A minibinder for an Enterobacteriaceae fimbria/pilus chaperone family protein

The target is a fimbria/pilus chaperone family protein from Enterobacteriaceae; the sequence shown may be one domain of it.

Target sequence: MLRHITFTVFITTSMNTLATGMVPETSVLLVDEKRGEASIDIKNTDDHPSLLYTTIVDLPESNKSIRLIPTQPVIRVEAGQVQQVRFLLQATVPLQSEELKRVTFEGIPPKDDKSSRVTVSIRQDLPVLIHPASLPEERETWKFLEWRKNGDQIEISNPSNYVVRMPSSA

Starting design, a minibinder of 76 residues: MEEFFDFWIRKSKNSTLIITFDGDLVRIRKKNSKKEEIINLKNSPYLVLKFYSNDRDQPYQAFKIDKKTLKIKELK

In silico complex, binder last:
Amino acid sequence: MLRHITFTVFITTSMNTLATGMVPETSVLLVDEKRGEASIDIKNTDDHPSLLYTTIVDLPESNKSIRLIPTQPVIRVEAGQVQQVRFLLQATVPLQSEELKRVTFEGIPPKDDKSSRVTVSIRQDLPVLIHPASLPEERETWKFLEWRKNGDQIEISNPSNYVVRMPSSA
Amino acid sequence: MEEFFDFWIRKSKNSTLIITFDGDLVRIRKKNSKKEEIINLKNSPYLVLKFYSNDRDQPYQAFKIDKKTLKIKELK
């Protein structure tokens, strides 16, 4: 019997480049409501100190009862150093479902740089996933996905309180 | 730098994925988004999708979808 040759295209979107700037240690910021806090390590890959600006960005459908607050939104990071950035979670009501936000990390050279060269600032934009305290840990959240066939289309929906990620292909 | 293009599937109708098959061309988009990813299967008989959960270890499950019948099977 002839084997079918399956070409599996596994595409991982990488925020890691050979470029410069502030590089996060992970591709997602995970926040546990039980702990009320989170952290992520950011490396200054430049050969000079920079100010690390951290900003939380809400999505259009973001839950208004949730705030994620960097404890130090601006931090000086020396060349080659790894800086831990910490966040506090504030929720006015207990969460029922996992929530999404974005976080940006941007390195800006100090103002006393005597160079006249053009400064390029690279901003890293990461998803933030916030896990409710009341929601059980589940390792196989794709099992809750519902698949519907409709003509030449497949629809994939998620009736659960968990978020499921499918990386894009490139 | 490549444009970041992830699908995050949650309880909102706006995050529902719509996958359209047209021979070797497969279009993937979110229901409320005009941005789509286009994949050319180049005579491969299936589209392979990989879904991750939010565990620290980021476990995943892959599924294959036959481009002609649209039958879906787990790969494991």

All structures and outcomes below are computed, with each change in binding judged by a model from the predicted interface, and nothing here has been measured.

The first design makes one mutation to the starting design, K31R. K31 sits in a binder loop and has no steady contact with the target. Predicted affinity stays about level, so the starting design remains the best design so far. R31 does form a salt bridge with the target's E155. Elsewhere, though, binder R10 trades its salt bridge with target E61 for one with target E99, and binder I65 loses its contact with target I154. The new charge pair may simply be offset by these other shifts.

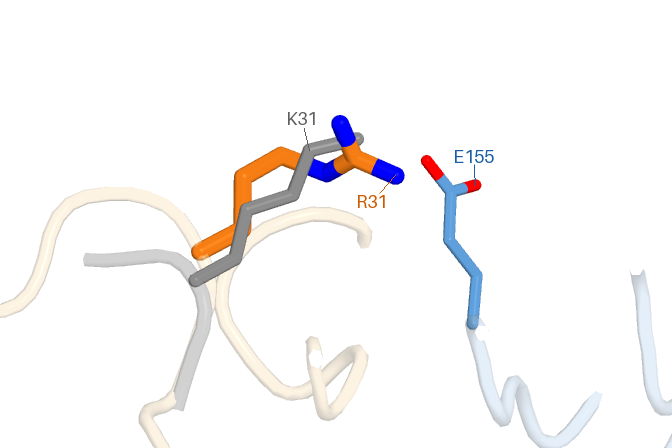
Close-up of K31R, with the old side chain in gray, the new one in orange and the target's E155 in blue. Throughout, dashed lines are the polar contacts of just the one model drawn; the text goes by what most predictions agree on, which may be fewer bonds.

The next design combines E2R, D6N and T16S. E2, in a loop, has no steady target contact. D6, on the binder's first strand, makes a salt bridge with the target's R165, and its side chain hydrogen-bonds to the backbone of target S168. T16, in another loop, touches target S157. The modelled interaction is neither clearly stronger nor weaker, and none of the three is carried forward. R2 still finds no partner, N6 rests against target P167 without the salt bridge, and S16 touches target E155 and S157. Binder I18 and K31 also gain contacts with E155. Asparagine has no charge to pair with R165, but the gains around E155 may make up for that; with three mutations together, their effects can't be separated.

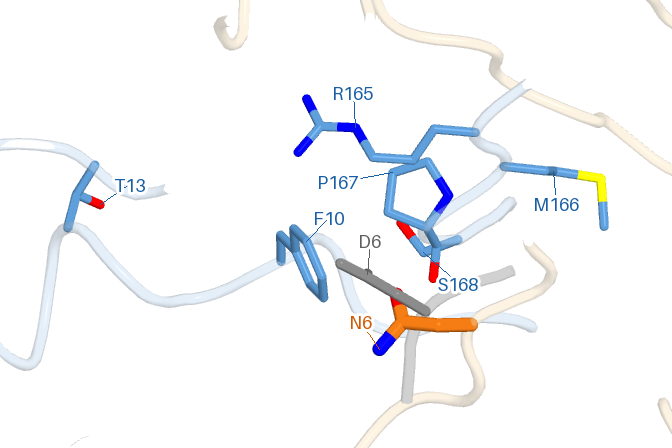
Close-up of D6N, with the target's R165, M166, P167 and S168 among the residues drawn.

K11G comes next, again on the starting design. K11 is a loop residue lying against the target's P159 and S160. Predicted affinity holds steady, and K11 stays. G11 keeps only faint contact with target N158, S160 and Y162. Two binder salt bridges also disappear, D6 with target R165 and R10 with target E61, while the side chains of T16 and N54 pick up hydrogen bonds, to target S157 and to the backbone of target R165. Glycine has no side chain to offer, so the flat result suggests that the lysine's contacts here add little.

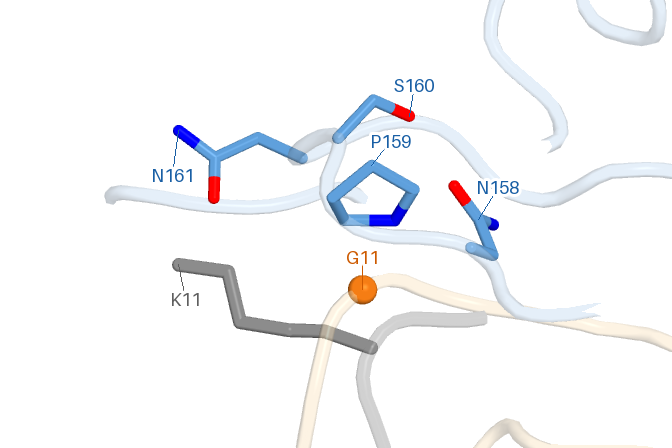
Close-up of K11G, with the target's N158, P159, S160 and N161 drawn.

Another design joins R10S, I19L and S53A. R10, in a loop, pairs with the target's E61 and lies against target L100 and V163. I19, on the second strand, pairs backbone to backbone with target I154. S53, in a loop, uses its side chain to hydrogen-bond to the backbone of target R139. Once more there is no clear change in predicted affinity, and the best design so far stands. S10 has only light contact with target N158, Y162 and V163. L19 keeps its backbone pairing and also reaches target I156, while A53 sits against R139 without the hydrogen bond. The added nonpolar contact may balance the lost polar ones, but the grouping leaves that open.

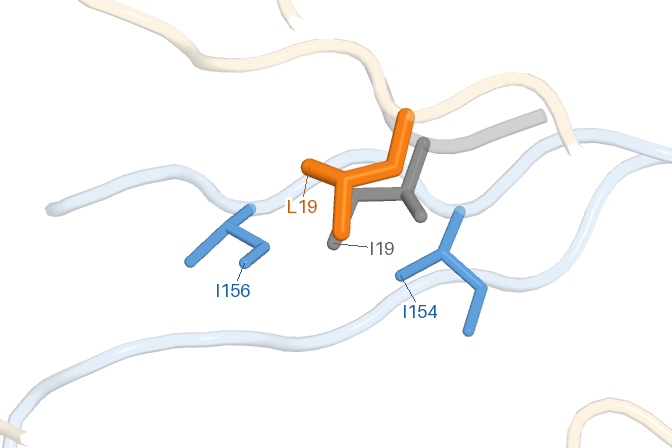
Close-up of I19L, with the target's I154 and I156 drawn.

V48E, K50D and I65L are then tried together. V48, on the fifth strand, has no steady target contact; K50, on the same strand, lightly touches target R165, M166 and P167; I65, on the sixth strand, sits against target I154. The modelled interaction comes out much the same, and all three mutations are dropped. E48 still touches nothing steadily, and D50 has the same light contacts as the lysine, with no salt bridge to R165. L65 holds on to I154 and adds target W147. Leucine and isoleucine are both nonpolar and equal in size, which may be why that swap is tolerated.

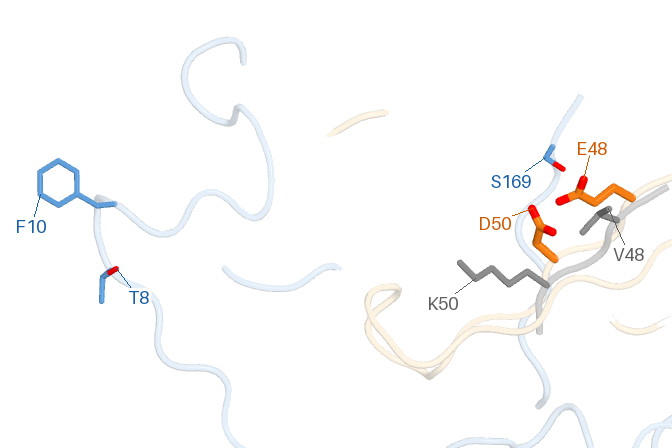
Close-up of K50D and V48E, with the target's T8, F10 and S169 drawn.

S53K returns to position 53, this time alone. S53 is the loop residue whose side chain hydrogen-bonds to the backbone of the target's R139. Predicted affinity rises, and this becomes the best design so far, so K53 is carried forward. K53 forms a salt bridge with target E137, hydrogen-bonds through its side chain to the backbone of target E138, and lies against E138, R139 and T141. Nearby, binder D55 gives up its salt bridge with R139 and hydrogen-bonds to target S27 instead. The likely reason for the gain is charge and length: lysine is positive and long enough to pair with E137, and serine is neither.

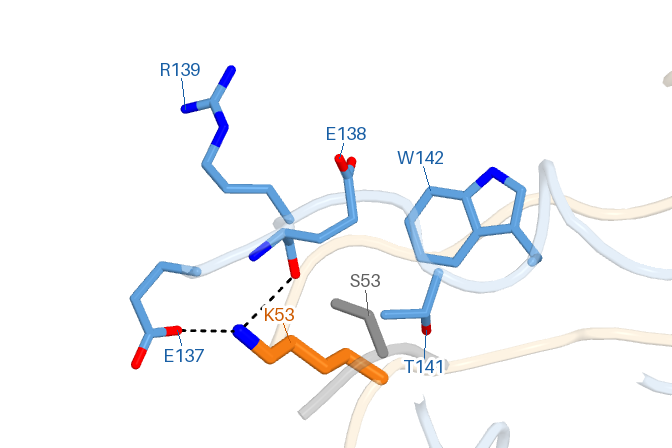
Close-up of S53K, with the target's E137, E138, R139, T141 and W142 drawn.

The following design adds K71E to the one carrying K53. K71 is on the seventh strand and has no steady contact with the target. The modelled interaction is essentially as strong as before, and K71 is kept. E71 has no steady contact either. Reversing a charge probably matters little when the side chain has no partner on the target.

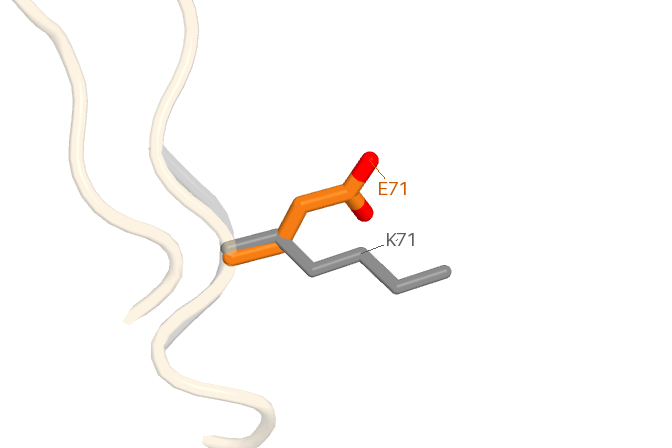
Close-up of K71E, where no target residue is close enough to be drawn.

Y52Q changes a residue on the fifth strand. Y52 pairs backbone to backbone with the target's R165, and its side chain lies against target P167. No real shift in predicted affinity follows, and Y52 stays in the best design so far. Q52 keeps both contacts. Since the pairing runs through the backbone, it probably doesn't depend on having an aromatic ring at this position.

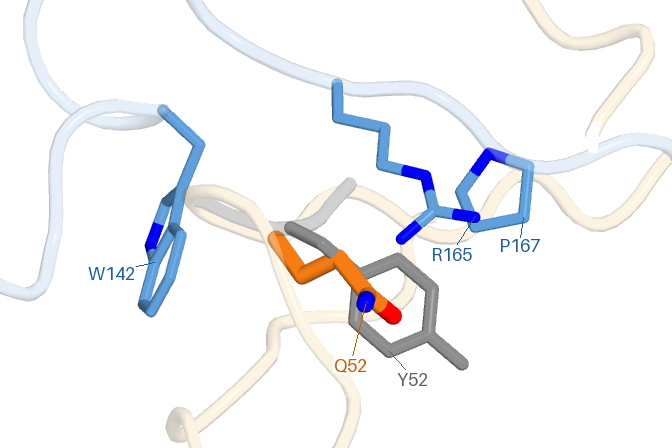
Close-up of Y52Q, with the target's W142, R165 and P167 drawn.

L17I is a small change on the second strand. L17 pairs backbone to backbone with target I156 and touches target M166 with its side chain. Predicted affinity is roughly unchanged, and the mutation isn't taken up. I17 retains the backbone pairing, though its contact with M166 is no longer steady. The two side chains are equally large and both nonpolar, so a similar result is plausible.

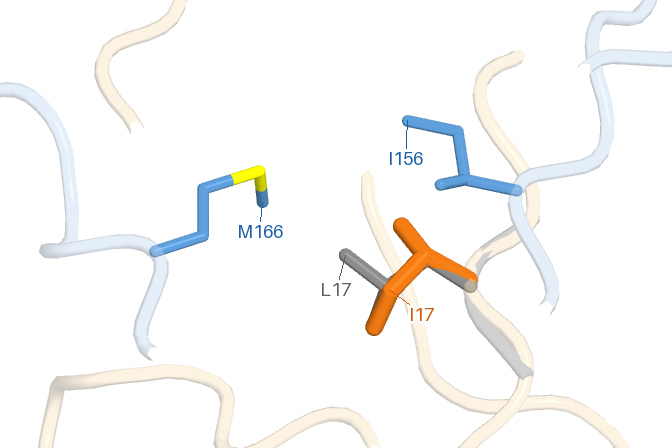
Close-up of L17I, with the target's I156 and M166 drawn.

I19L, seen earlier in a group, is now made alone. I19 pairs through its backbone with the target's I154. The model again sees no meaningful difference, and I19 remains. L19 keeps that pairing and gains contact with target I156, just as it did in the group. One extra contact from a side chain of the same size and character seems to be worth little here.

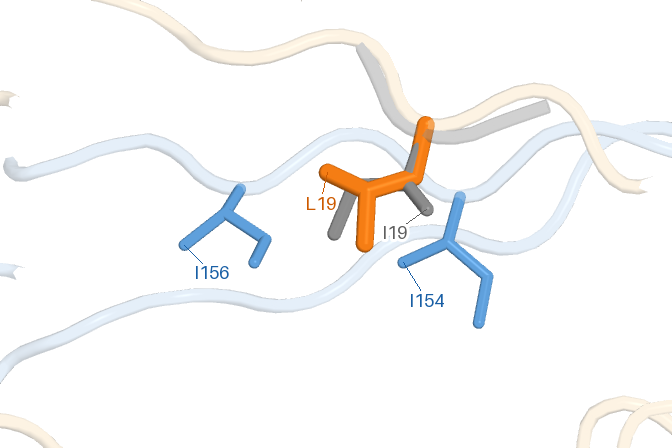
Close-up of I19L made alone, with the target's I154 and I156 drawn.

Q58S is a loop mutation at a residue with no steady target contact. Predicted affinity barely moves, and Q58 stays. S58 doesn't reach the target either, and the only gain is elsewhere, where binder K11 touches target S160. A residue that meets nothing on the target can probably be shortened at little cost.

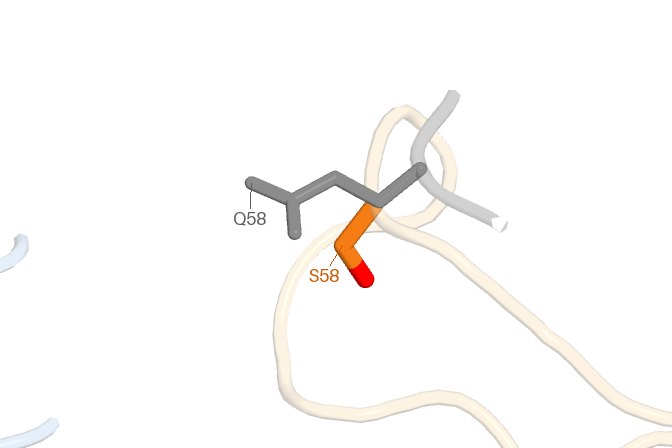
Close-up of Q58S, where no target residue is close enough to be drawn.

T16N changes a loop residue that touches the target's S157. The modelled interaction is about as strong as that of the best design so far, which doesn't change. N16 keeps S157, adds contact with target E155 and hydrogen-bonds to it, while binder K31 also moves against E155. Asparagine is polar enough to suit an acidic neighbor, yet an uncharged hydrogen bond at this spot may add too little to show.

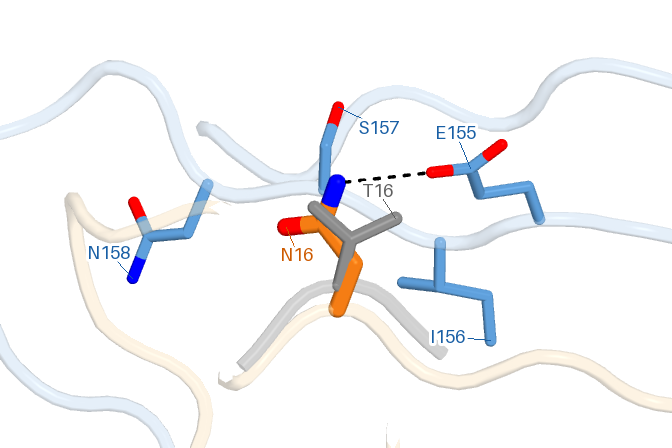
Close-up of T16N, with the target's E155, I156, S157 and N158 drawn.

N54W puts a large aromatic residue in the loop next to K53. N54 touches target L30 and L129, and its backbone hydrogen-bonds to target R165. Predicted affinity neither rises nor falls noticeably, and N54 is kept. W54 preserves all of this and adds target V28. A bigger nonpolar surface would be expected to help beside V28, L30 and L129, and the contacts don't explain why it doesn't.

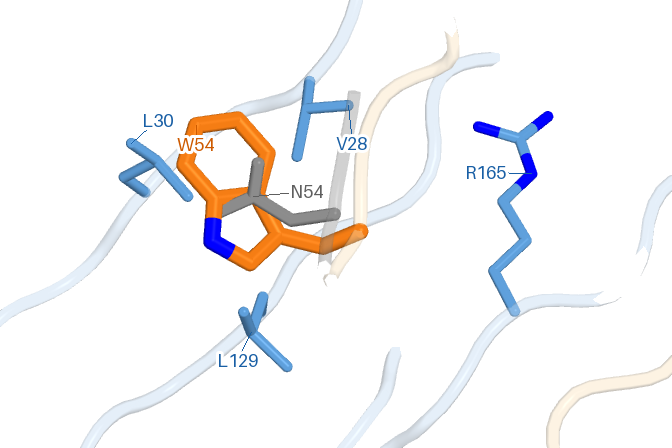
Close-up of N54W, with the target's V28, L30, L129 and R165 drawn.

E3M, L17D and K53L are made together. E3, in a loop, has only slight contact with target R165 and S168. L17 pairs through its backbone with target I156 and touches target M166. K53 holds its salt bridge with target E137 and its contacts with E138, R139 and T141. Predicted affinity falls sharply, the modelled pose shifts, and all three are rejected. M3 has no steady contact, D17 keeps its backbone pairing but loses M166, and L53 touches target R139 and W142 without any salt bridge. Leucine can't pair with E137, and a charged aspartate is a poor match for M166. Either could contribute, but the group doesn't show how much.

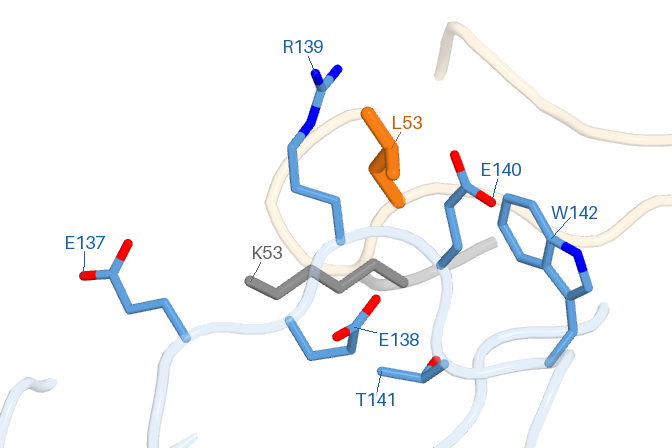
Close-up of K53L, with the target's E137, E138, R139, E140, T141 and W142 drawn.

Q61L, F63D and L70Q form another group. Q61 and F63 are on the sixth strand, against target W142 and W147 respectively. L70, on the seventh, lies against target K149, D152 and I154. The modelled interaction gets weaker, and the best design so far is unchanged. L61 has no steady contact, D63 only grazes the two tryptophans, and Q70 keeps K149 and D152 but loses I154. Replacing an aromatic ring with a small charged group beside tryptophan is a likely contributor, though the three effects remain tangled.

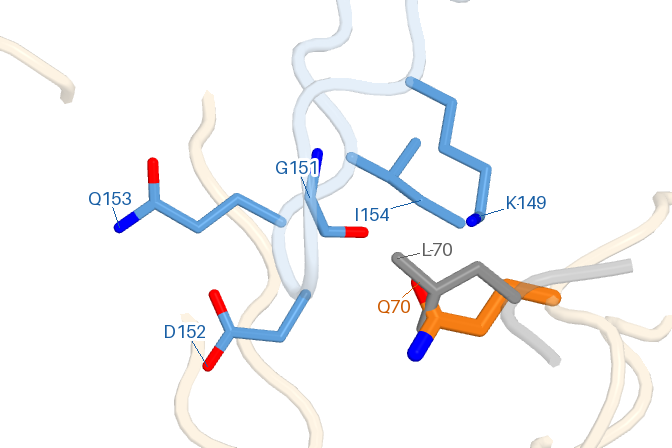
Close-up of L70Q, with the target's K149, G151, D152, Q153 and I154 drawn.

N54D tests the same loop position as N54W. N54 still touches target L30 and L129 and hydrogen-bonds through its backbone to target R165. The prediction is again level, and N54 stays. D54 keeps the backbone hydrogen bond but loses both leucines, as might be expected of a charged side chain. Binder Y52 and R56 gain contacts with R165, which may compensate.

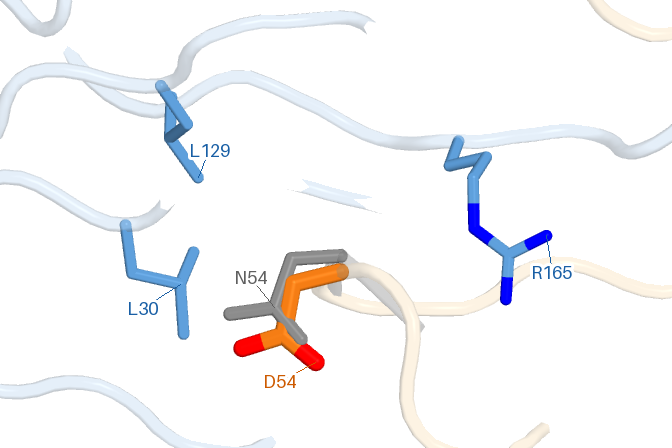
Close-up of N54D, with the target's L30, L129 and R165 drawn.

R10S, L17I and Y52Q are combined on the design with K53. R10, in its loop, now has only weak contacts, with target E61, E99, L100, N158 and V163. L17 pairs with target I156 and touches M166; Y52 pairs with target R165 and lies against P167. Predicted affinity rises, and this is the new best design so far, with all three mutations carried forward. S10 keeps faint contact with L100, N158 and V163. I17 retains both of its contacts, and Q52 adds side-chain contact with R165. Binder F5 also gains target P167, and W8 gains V28. L17I and Y52Q each made no clear difference alone, and R10S was never tried alone, so the gain belongs to the combination. One possibility is that little is lost with an arginine that had no firm partner.

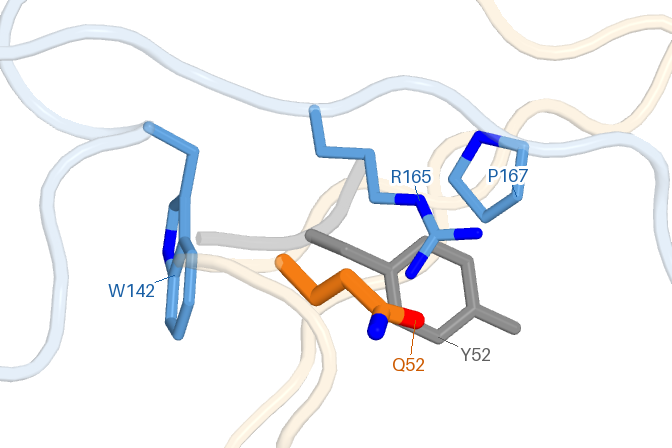
Close-up of Y52Q in the combined design, with the target's W142, R165 and P167 drawn.

The best design overall is this last one. It differs from the starting design by R10S, L17I, Y52Q and S53K, and its predicted affinity is higher.

Final design: MEEFFDFWISKSKNSTIIITFDGDLVRIRKKNSKKEEIINLKNSPYLVLKFQKNDRDQPYQAFKIDKKTLKIKELK

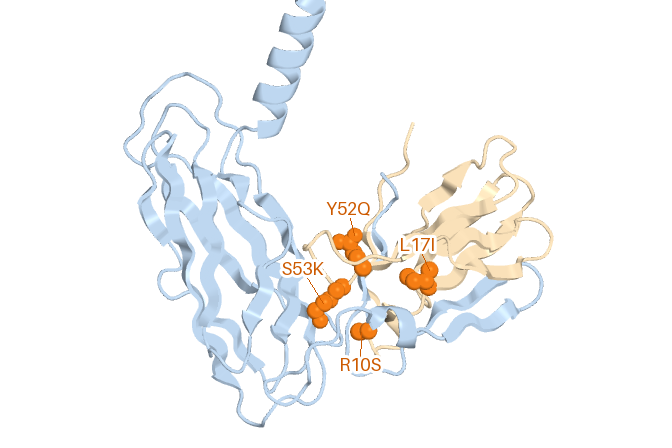
The whole final complex, with the target in pale blue, the binder in pale orange and the side chains that differ from the start as orange spheres.

What the predictions favor for this target is a nonpolar, largely aromatic core framed by strand pairing, plus one well-placed positive charge. In the final model, binder F7, W8, L49, F51, F63 and I72 cover target residues such as L100, P127, W142, W147, V164 and M166. Most of these positions were never mutated, so their importance is read from contacts. F63 was changed only within a group that weakened the modelled interaction, which hints that an aromatic should stay there and an acid should be avoided.

Binder positions 17, 19 and 52 pair with the target through their backbones. Isoleucine and leucine look interchangeable at 17 and 19, and tyrosine and glutamine at 52. An aspartate at 17 appears only in the group with the sharpest predicted loss, so it is best avoided, with the caveat that K53 was lost in the same design.

Position 53 has the clearest preference: a lysine, facing the target's acidic E137 and E138. It is the only single mutation here that raises predicted affinity. Binder D6 offers the opposite charge to target R165, but D6N in a group brought no clear loss, so that salt bridge looks useful rather than essential.

Positions 11, 16, 31, 54, 58 and 71 tolerate the changes tried. New contacts at 16, 31 and 54 brought no clear predicted gain, so an added contact alone is weak evidence of a better binder.